# Mutating an antibody Fv against a LysR-type helix-turn-helix protein

The starting design was an antibody Fv set against an HTH lysR-type domain-containing protein from Veillonella seminalis.

Target sequence: MLNQLRYFLAVVKYHNFTEAAEVCHISQSAISQQIKALEQDLGVQLLSRQGRSFEMTAAGEMFYQRGL

Starting design: VH: QVQLVQSGGGVVQPGRSLKLSCLASGYTFTDHWINWVKQRPGRGLEWIGRIDPADGTTHYNQDFKDRFTISRDKSKNTLYLQMNSLRPEDTAVYYCARIEIIGLQDWGQGTLVTVSS VL: DIQMTQSPSTLSASVGDRVTITCKASENILFLLSWYQQKPGKAPKLLIYGADILHTGVPSRFSGSGSGTDFTLTISSLQPDDFATYYCGQSKSRTGTFGQGTKVEVK

Here is the predicted structure of the unmutated complex.
Amino acid sequence: MLNQLRYFLAVVKYHNFTEAAEVCHISQSAISQQIKALEQDLGVQLLSRQGRSFEMTAAGEMFYQRGL
Amino acid sequence: QVQLVQSGGGVVQPGRSLKLSCLASGYTFTDHWINWVKQRPGRGLEWIGRIDPADGTTHYNQDFKDRFTISRDKSKNTLYLQMNSLRPEDTAVYYCARIEIIGLQDWGQGTLVTVSS
Amino acid sequence: DIQMTQSPSTLSASVGDRVTITCKASENILFLLSWYQQKPGKAPKLLIYGADILHTGVPSRFSGSGSGTDFTLTISSLQPDDFATYYCGQSKSRTGTFGQGTKVEVK
């Protein structure tokens, strides 16, 4: 869970899945899958996706403000 | 305003089945997981399971997985708890509850189920 | 499963008292802890989520603290409306669990 939270924080920080994946040394598809798995474990959406863009949900904002 | 309106309870004999409903309104139905929670008379809260209304993914407490099924109907904004092979210890108030952030922000009013011979 | 243990099970208190309830998790749950209040015949009501964030409309006399395994709910000055049963619940695992409850009753 802690690594998946770090992936989520990176995606929010860079506002870009590709950049976050590069910084975290994994593929874009892997970081996307890890964040989806985190959301399933928590039972919440952290990101709301609209086409190719995304926004944080209220849950996402709470996790981002908390950091690690 | 978020509302979870519950129905479908009642008195049933052991071994029978019952389907509880939870009608959701005031938010985008597919954006938030719904949990089911059991409370026996004079007892604490017990988590049954949850569902992602978007794709129907479910998670269960192992104690309930064999006899209880959670489902939803997106066209009706409704969650269901199907309870099979009911036992006297299933006598309880059953709640549906919505996750908004962390924990259960919104709760239904509860549905009493009584399993009596 | 993650077990949640509350202390005490029952607490007698008077209006104006500072009330402290604890919740211990069987493993590290980070900050993924919520507190609920329940009165007889009513559904539980969220008080605090994320260990220390007050839910909308909850009076400021309620506060939460802790992380990891040890968590505390504090009522700084107990009011008549605060006599109720309190539960903690964890949100780290896909298998949700609650503490057994703490009944706060009139001394």

HC and LC mark the binder's heavy and light chains, each numbered sequentially; residues without a chain label belong to the target. All structures were computed, and changes in binding reflect a model's judgment of each interface, not measurements.

HC CDR1 and CDR2 sat at the helix end around Q40 and D41 and the following loop. HC CDR3 covered V44 and the helical residues A58, A59, M62 and F63. LC D52 formed a salt bridge with R66, and LC R94 with D41.

## HC T57I, HC I102F and LC F31W

By the model's reckoning, this triple mutant was a stronger binder than the starting design, and it became the current lead. In CDR3, HC I102 had touched M62 and F63; phenylalanine also reached L42, V44 and A59, plausibly filling this hydrophobic patch better. HC I57 in CDR2 gained contact with Q40, and LC W31 in CDR1 added a hydrogen bond to the G67 backbone. Their separate contributions were unknown.

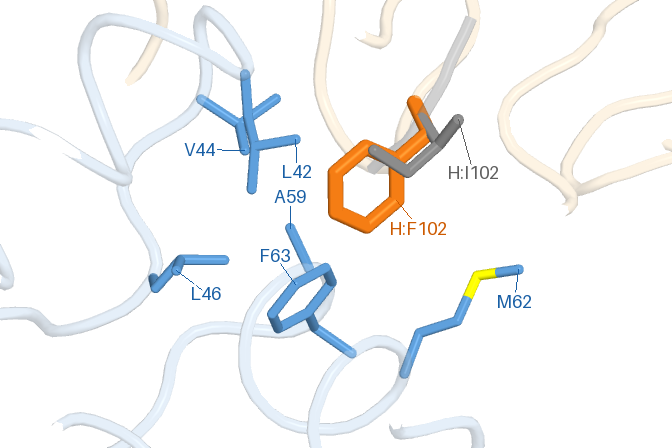
HC I102F beside L42, V44, A59, M62 and F63, with the old side chain gray, the new one orange and target residues blue. Each close-up shows one of several predicted models, with close polar atoms joined by dashes; the text goes by what most predictions agree on, which may be fewer bonds.

## HC R50V and LC K92L

Modeling suggested that, with these mutations, the binder lost much of its affinity. HC R50 in CDR2 had hydrogen-bonded to the backbone of Q40 and D41, which a valine side chain cannot do. LC L92 in CDR3 only grazed M1, where lysine had rested. The missing hydrogen bonds seemed the likelier cause.

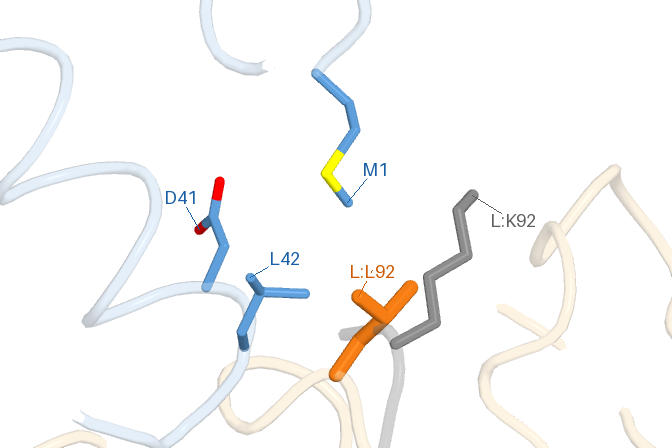
LC K92L near M1, D41 and L42.

## HC F102W and LC D52W

With both tryptophans in place, binding was expected to weaken sharply, though the model could not place the binder with confidence. Crowding at the hydrophobic patch and loss of the LC CDR2 salt bridge to R66 were both possible explanations.

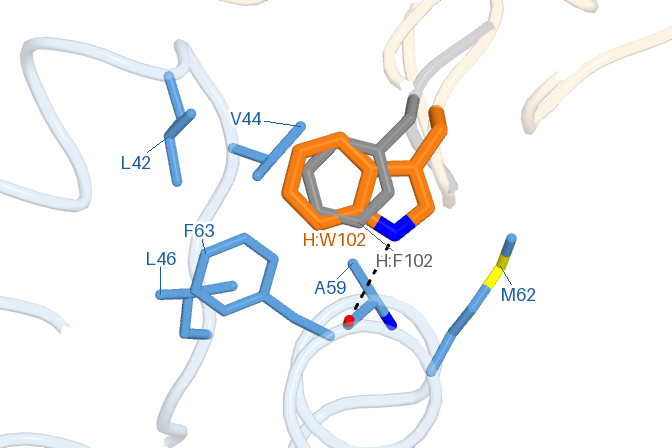
HC F102W among L42, V44, A59, M62 and F63.

## HC F102V and LC L32Y

The predicted consequence of this pair was impaired binding. The small HC V102 kept only F63 of phenylalanine's partners. In CDR1, LC Y32 leaned on L42 and F63, where leucine had just brushed L42, but this apparently did not compensate.

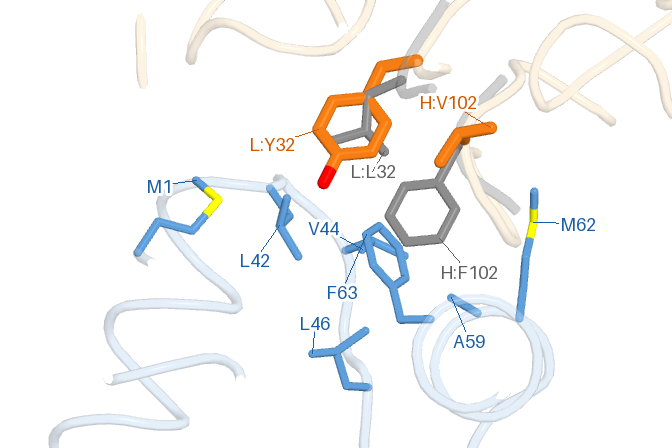
HC F102V and LC L32Y around L42, V44, M62 and F63.

## HC W33Y and LC I53R

The model rated this mutant a stronger binder than the current lead, and both mutations were carried forward. HC Y33 in CDR1 stayed against G43 and V44 but gave up Q40, while LC R94 gained a backbone hydrogen bond with D41. The smaller ring may have let the binder settle closer there. LC R53 in CDR2 still touched M62 but brought positive charge near R66, which would ordinarily be unfavorable.

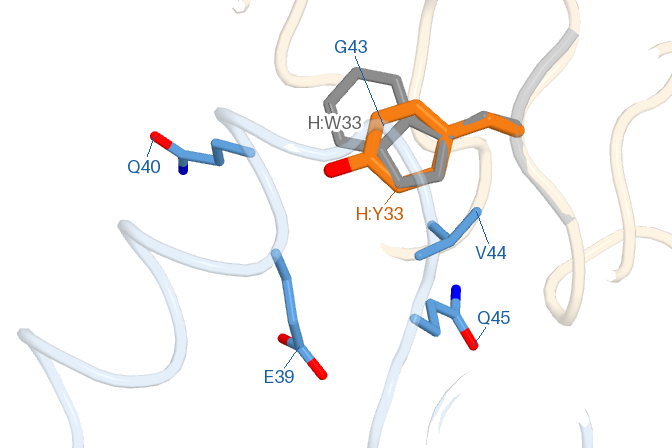
HC W33Y beside Q40, G43 and V44.

## HC F102Y and LC K92G

Modeling suggested that the binder retained about the same affinity after these mutations, and the current lead stayed. HC Y102 lost F63 but kept the other hydrophobic contacts and hydrogen-bonded to the A59 backbone. LC K92 had been marginal in the current lead, so removing its side chain probably cost little.

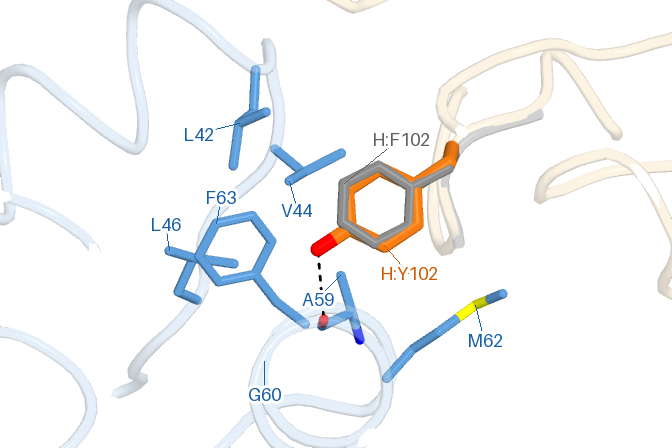
HC F102Y near V44, A59, M62 and F63.

## HC I99L and HC F102L

With these CDR3 leucines, the hold on the target was predicted to weaken greatly. HC L99 added G43 to its V44 contact, but HC L102 no longer reached A59 or M62. HC Y33 also lost V44, and HC T30 its hydrogen bond to Q45, suggesting that the disturbance spread.

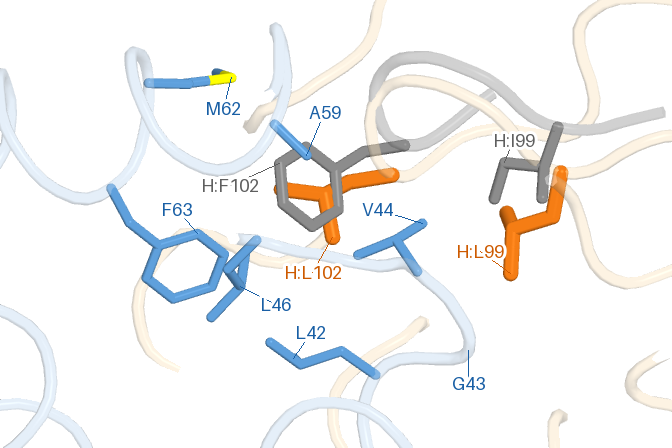
HC I99L and HC F102L around G43, V44, A59, M62 and F63.

## HC Y33W, HC I99A and LC Y49G

These mutations brought a large impairment in computed binding. HC A99 scarcely reached V44, and removing the framework ring at LC 49 left M62 less covered. HC W33 regained Q40, while LC R94 lost its backbone bond with D41. Thinner hydrophobic packing was a plausible cause.

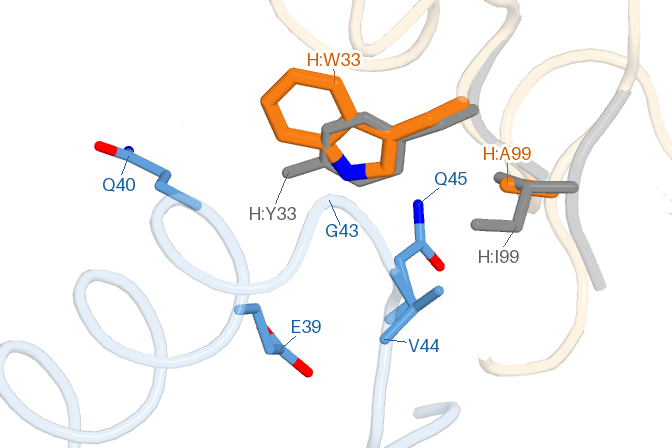
HC Y33W and HC I99A beside Q40, G43 and V44.

## HC D31N, HC D52E and HC F102L

By the model's reckoning, this mutant was a weaker binder than the current lead. HC N31 in CDR1 remained peripheral. In CDR2, the longer HC E52 kept aspartate's salt bridge to K36 but lost the hydrogen bond to Q45. Leucine at HC 102 again covered less of the patch, missing L42 and M62.

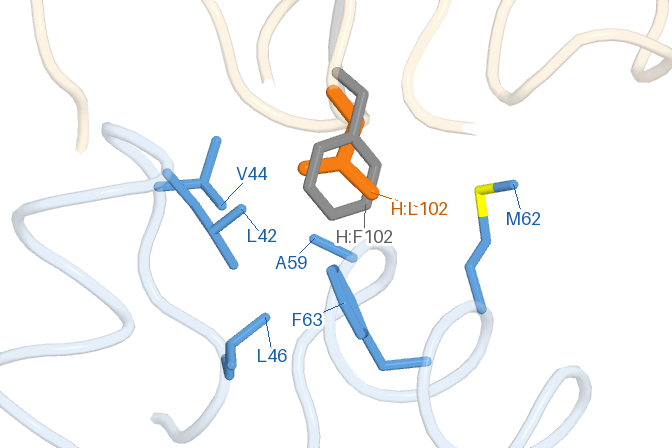
HC F102L among L42, V44, A59, M62 and F63.

## HC R50Q and HC F102M

Modeling indicated that this pair cost the binder a great deal of affinity. HC Q50 bonded to the Q40 backbone but not to D41. HC M102 and its neighbor HC I101 both lost M62. Arginine's reach and the aromatic ring's breadth may both have been missed.

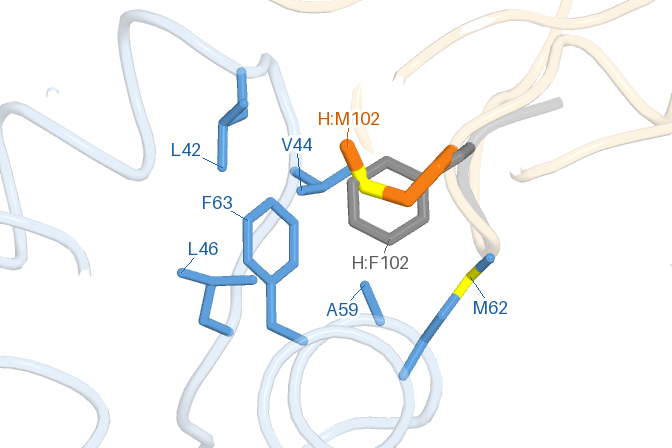
HC F102M among L42, V44, A59, M62 and F63.

## HC E100D and LC W31F

On making these mutations, binding was expected to weaken markedly. HC 100 in CDR3 touched the target only lightly with either acid, and LC F31 met M62, F63 and R66 just as tryptophan had. The contacts did not explain so large a drop.

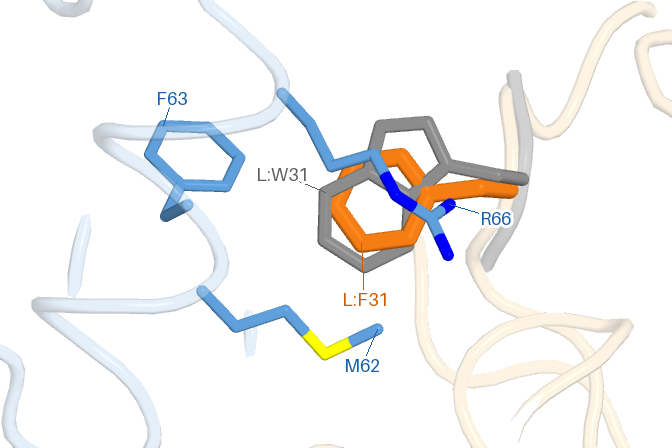
LC W31F against M62, F63 and R66.

## HC D52N and LC R94P

What followed from these mutations was a predicted impairment. HC N52 kept the Q45 hydrogen bond but, being neutral, lost the K36 salt bridge. In CDR3, LC P94 merely rested against D41, without arginine's salt bridge or its hydrogen bonds to Q40 and the D41 backbone. Both changes removed complementary charge, which probably mattered.

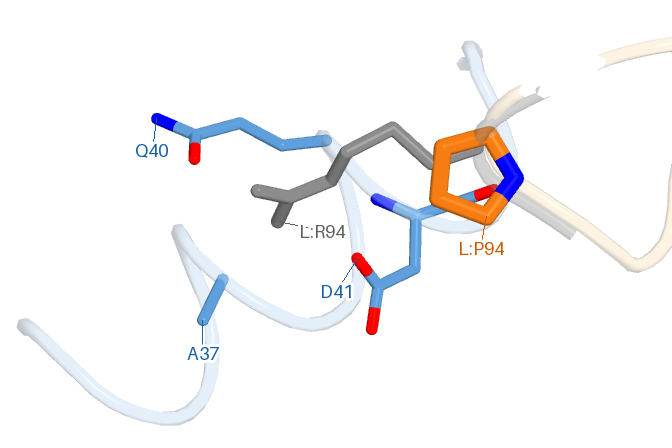
LC R94P beside A37, Q40 and D41.

## HC D31R and LC G50V

The model judged this mutant a stronger binder, making it the current lead. In CDR2, LC V50 kept glycine's backbone hydrogen bond to R66 and added side-chain contact with M62 and R66, while LC Y49 lost M62. HC R31 reached beyond Q45 toward S48, Q50 and E55, but only lightly. Added packing or a favorable charge near E55 could have helped.

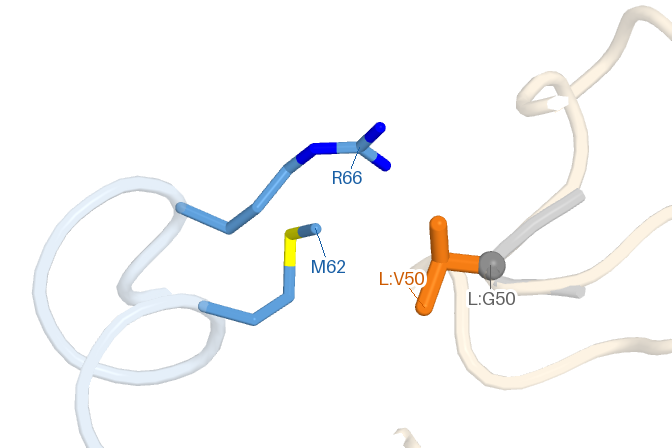
LC G50V against M62 and R66.

## HC Y33W and HC I99F

Modeling suggested that the binder lost affinity with these larger side chains. HC W33 added Q40 and HC F99 added G43, yet LC W31 lost M62 and LC R94 lost its backbone bond with D41. Extra bulk over the target loop may have displaced the light chain.

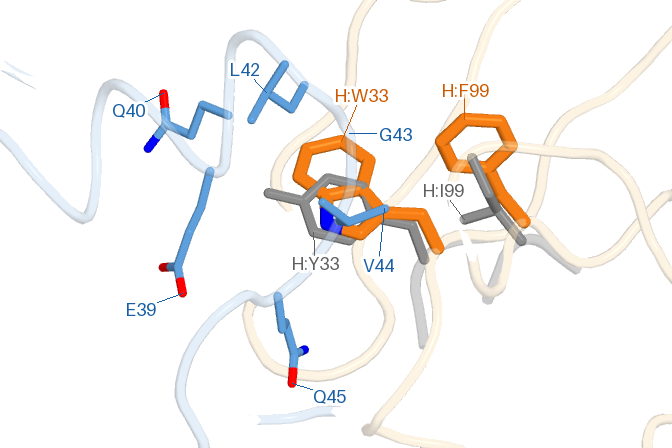
HC Y33W and HC I99F around Q40, G43 and V44.

## HC I99F and LC V50G

With this pair, binding was predicted to weaken. LC G50 gave up valine's packing against M62 and R66, although LC Y49 recovered M62. HC F99 again touched G43, and the backbone bond between LC R94 and D41 disappeared, this time with HC Y33 unchanged.

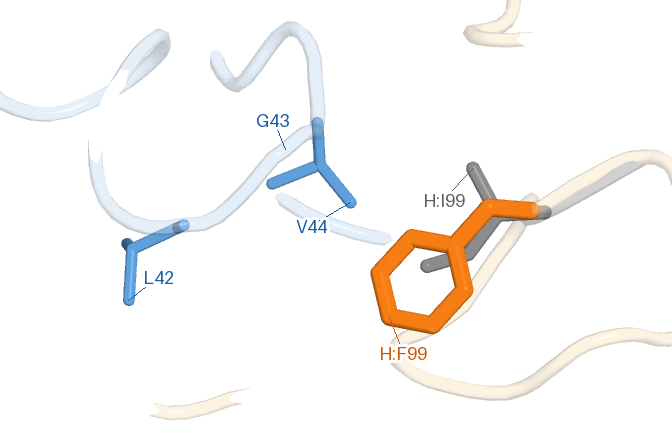
HC I99F beside L42, G43 and V44.

## HC I99F and HC I101L

The computed result of these CDR3 mutations was impaired binding. HC L101 kept A58 but lost M62, as did LC W31, although LC R53 touched it. HC F99 once more added G43. Every mutant carrying this phenylalanine fell behind, which suggested a poor fit, though it was never tested alone.

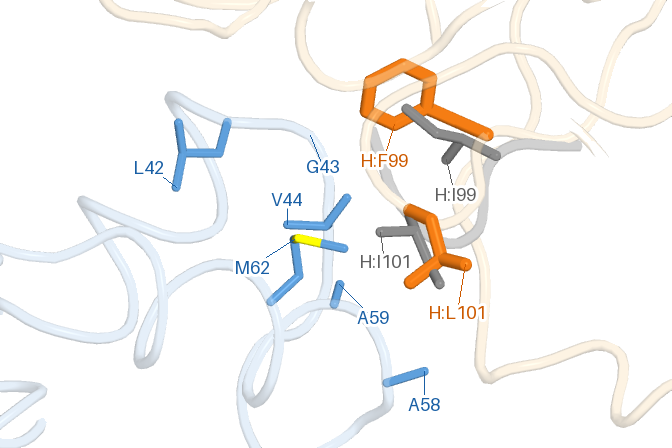
HC I99F and HC I101L near G43, V44, A58 and M62.

## The final design

The best design carried HC D31R, W33Y, T57I and I102F with LC F31W, G50V and I53R. It was predicted to bind far better than the start, with a confidently modeled interface.

Final sequences: VH: QVQLVQSGGGVVQPGRSLKLSCLASGYTFTRHYINWVKQRPGRGLEWIGRIDPADGITHYNQDFKDRFTISRDKSKNTLYLQMNSLRPEDTAVYYCARIEIFGLQDWGQGTLVTVSS VL: DIQMTQSPSTLSASVGDRVTITCKASENILWLLSWYQQKPGKAPKLLIYVADRLHTGVPSRFSGSGSGTDFTLTISSLQPDDFATYYCGQSKSRTGTFGQGTKVEVK

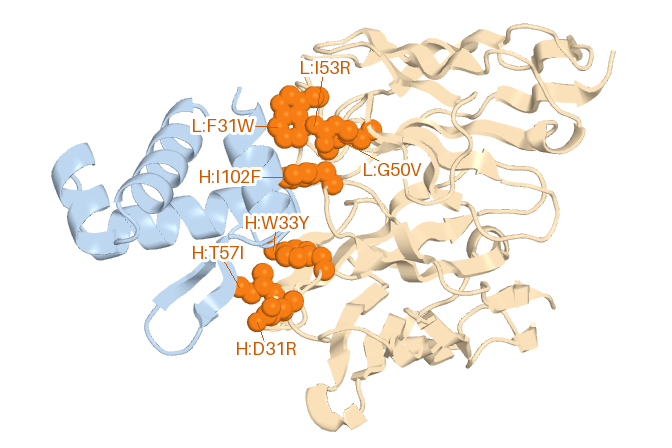
The final complex, with the target pale blue, the binder pale orange and side chains that differ from the start as orange spheres.

## What the target wanted

Because mutations always came in groups, these preferences remained inferences. The predictions favored a six-membered aromatic ring at HC 102 over L42, V44, A59, M62 and F63: phenylalanine, with tyrosine apparently tolerated. Around it, they favored isoleucine at HC 99 and HC 101, tyrosine at HC 33 over the target loop, and LC W31 and LC V50 against M62 and R66.

At the polar rim, they favored HC R50 for the backbone of Q40 and D41, LC R94 for D41, HC D52 for K36 and Q45, and LC D52 for R66. They disfavored removing those charges, placing aliphatic side chains at HC 102, and either shrinking or enlarging HC 99.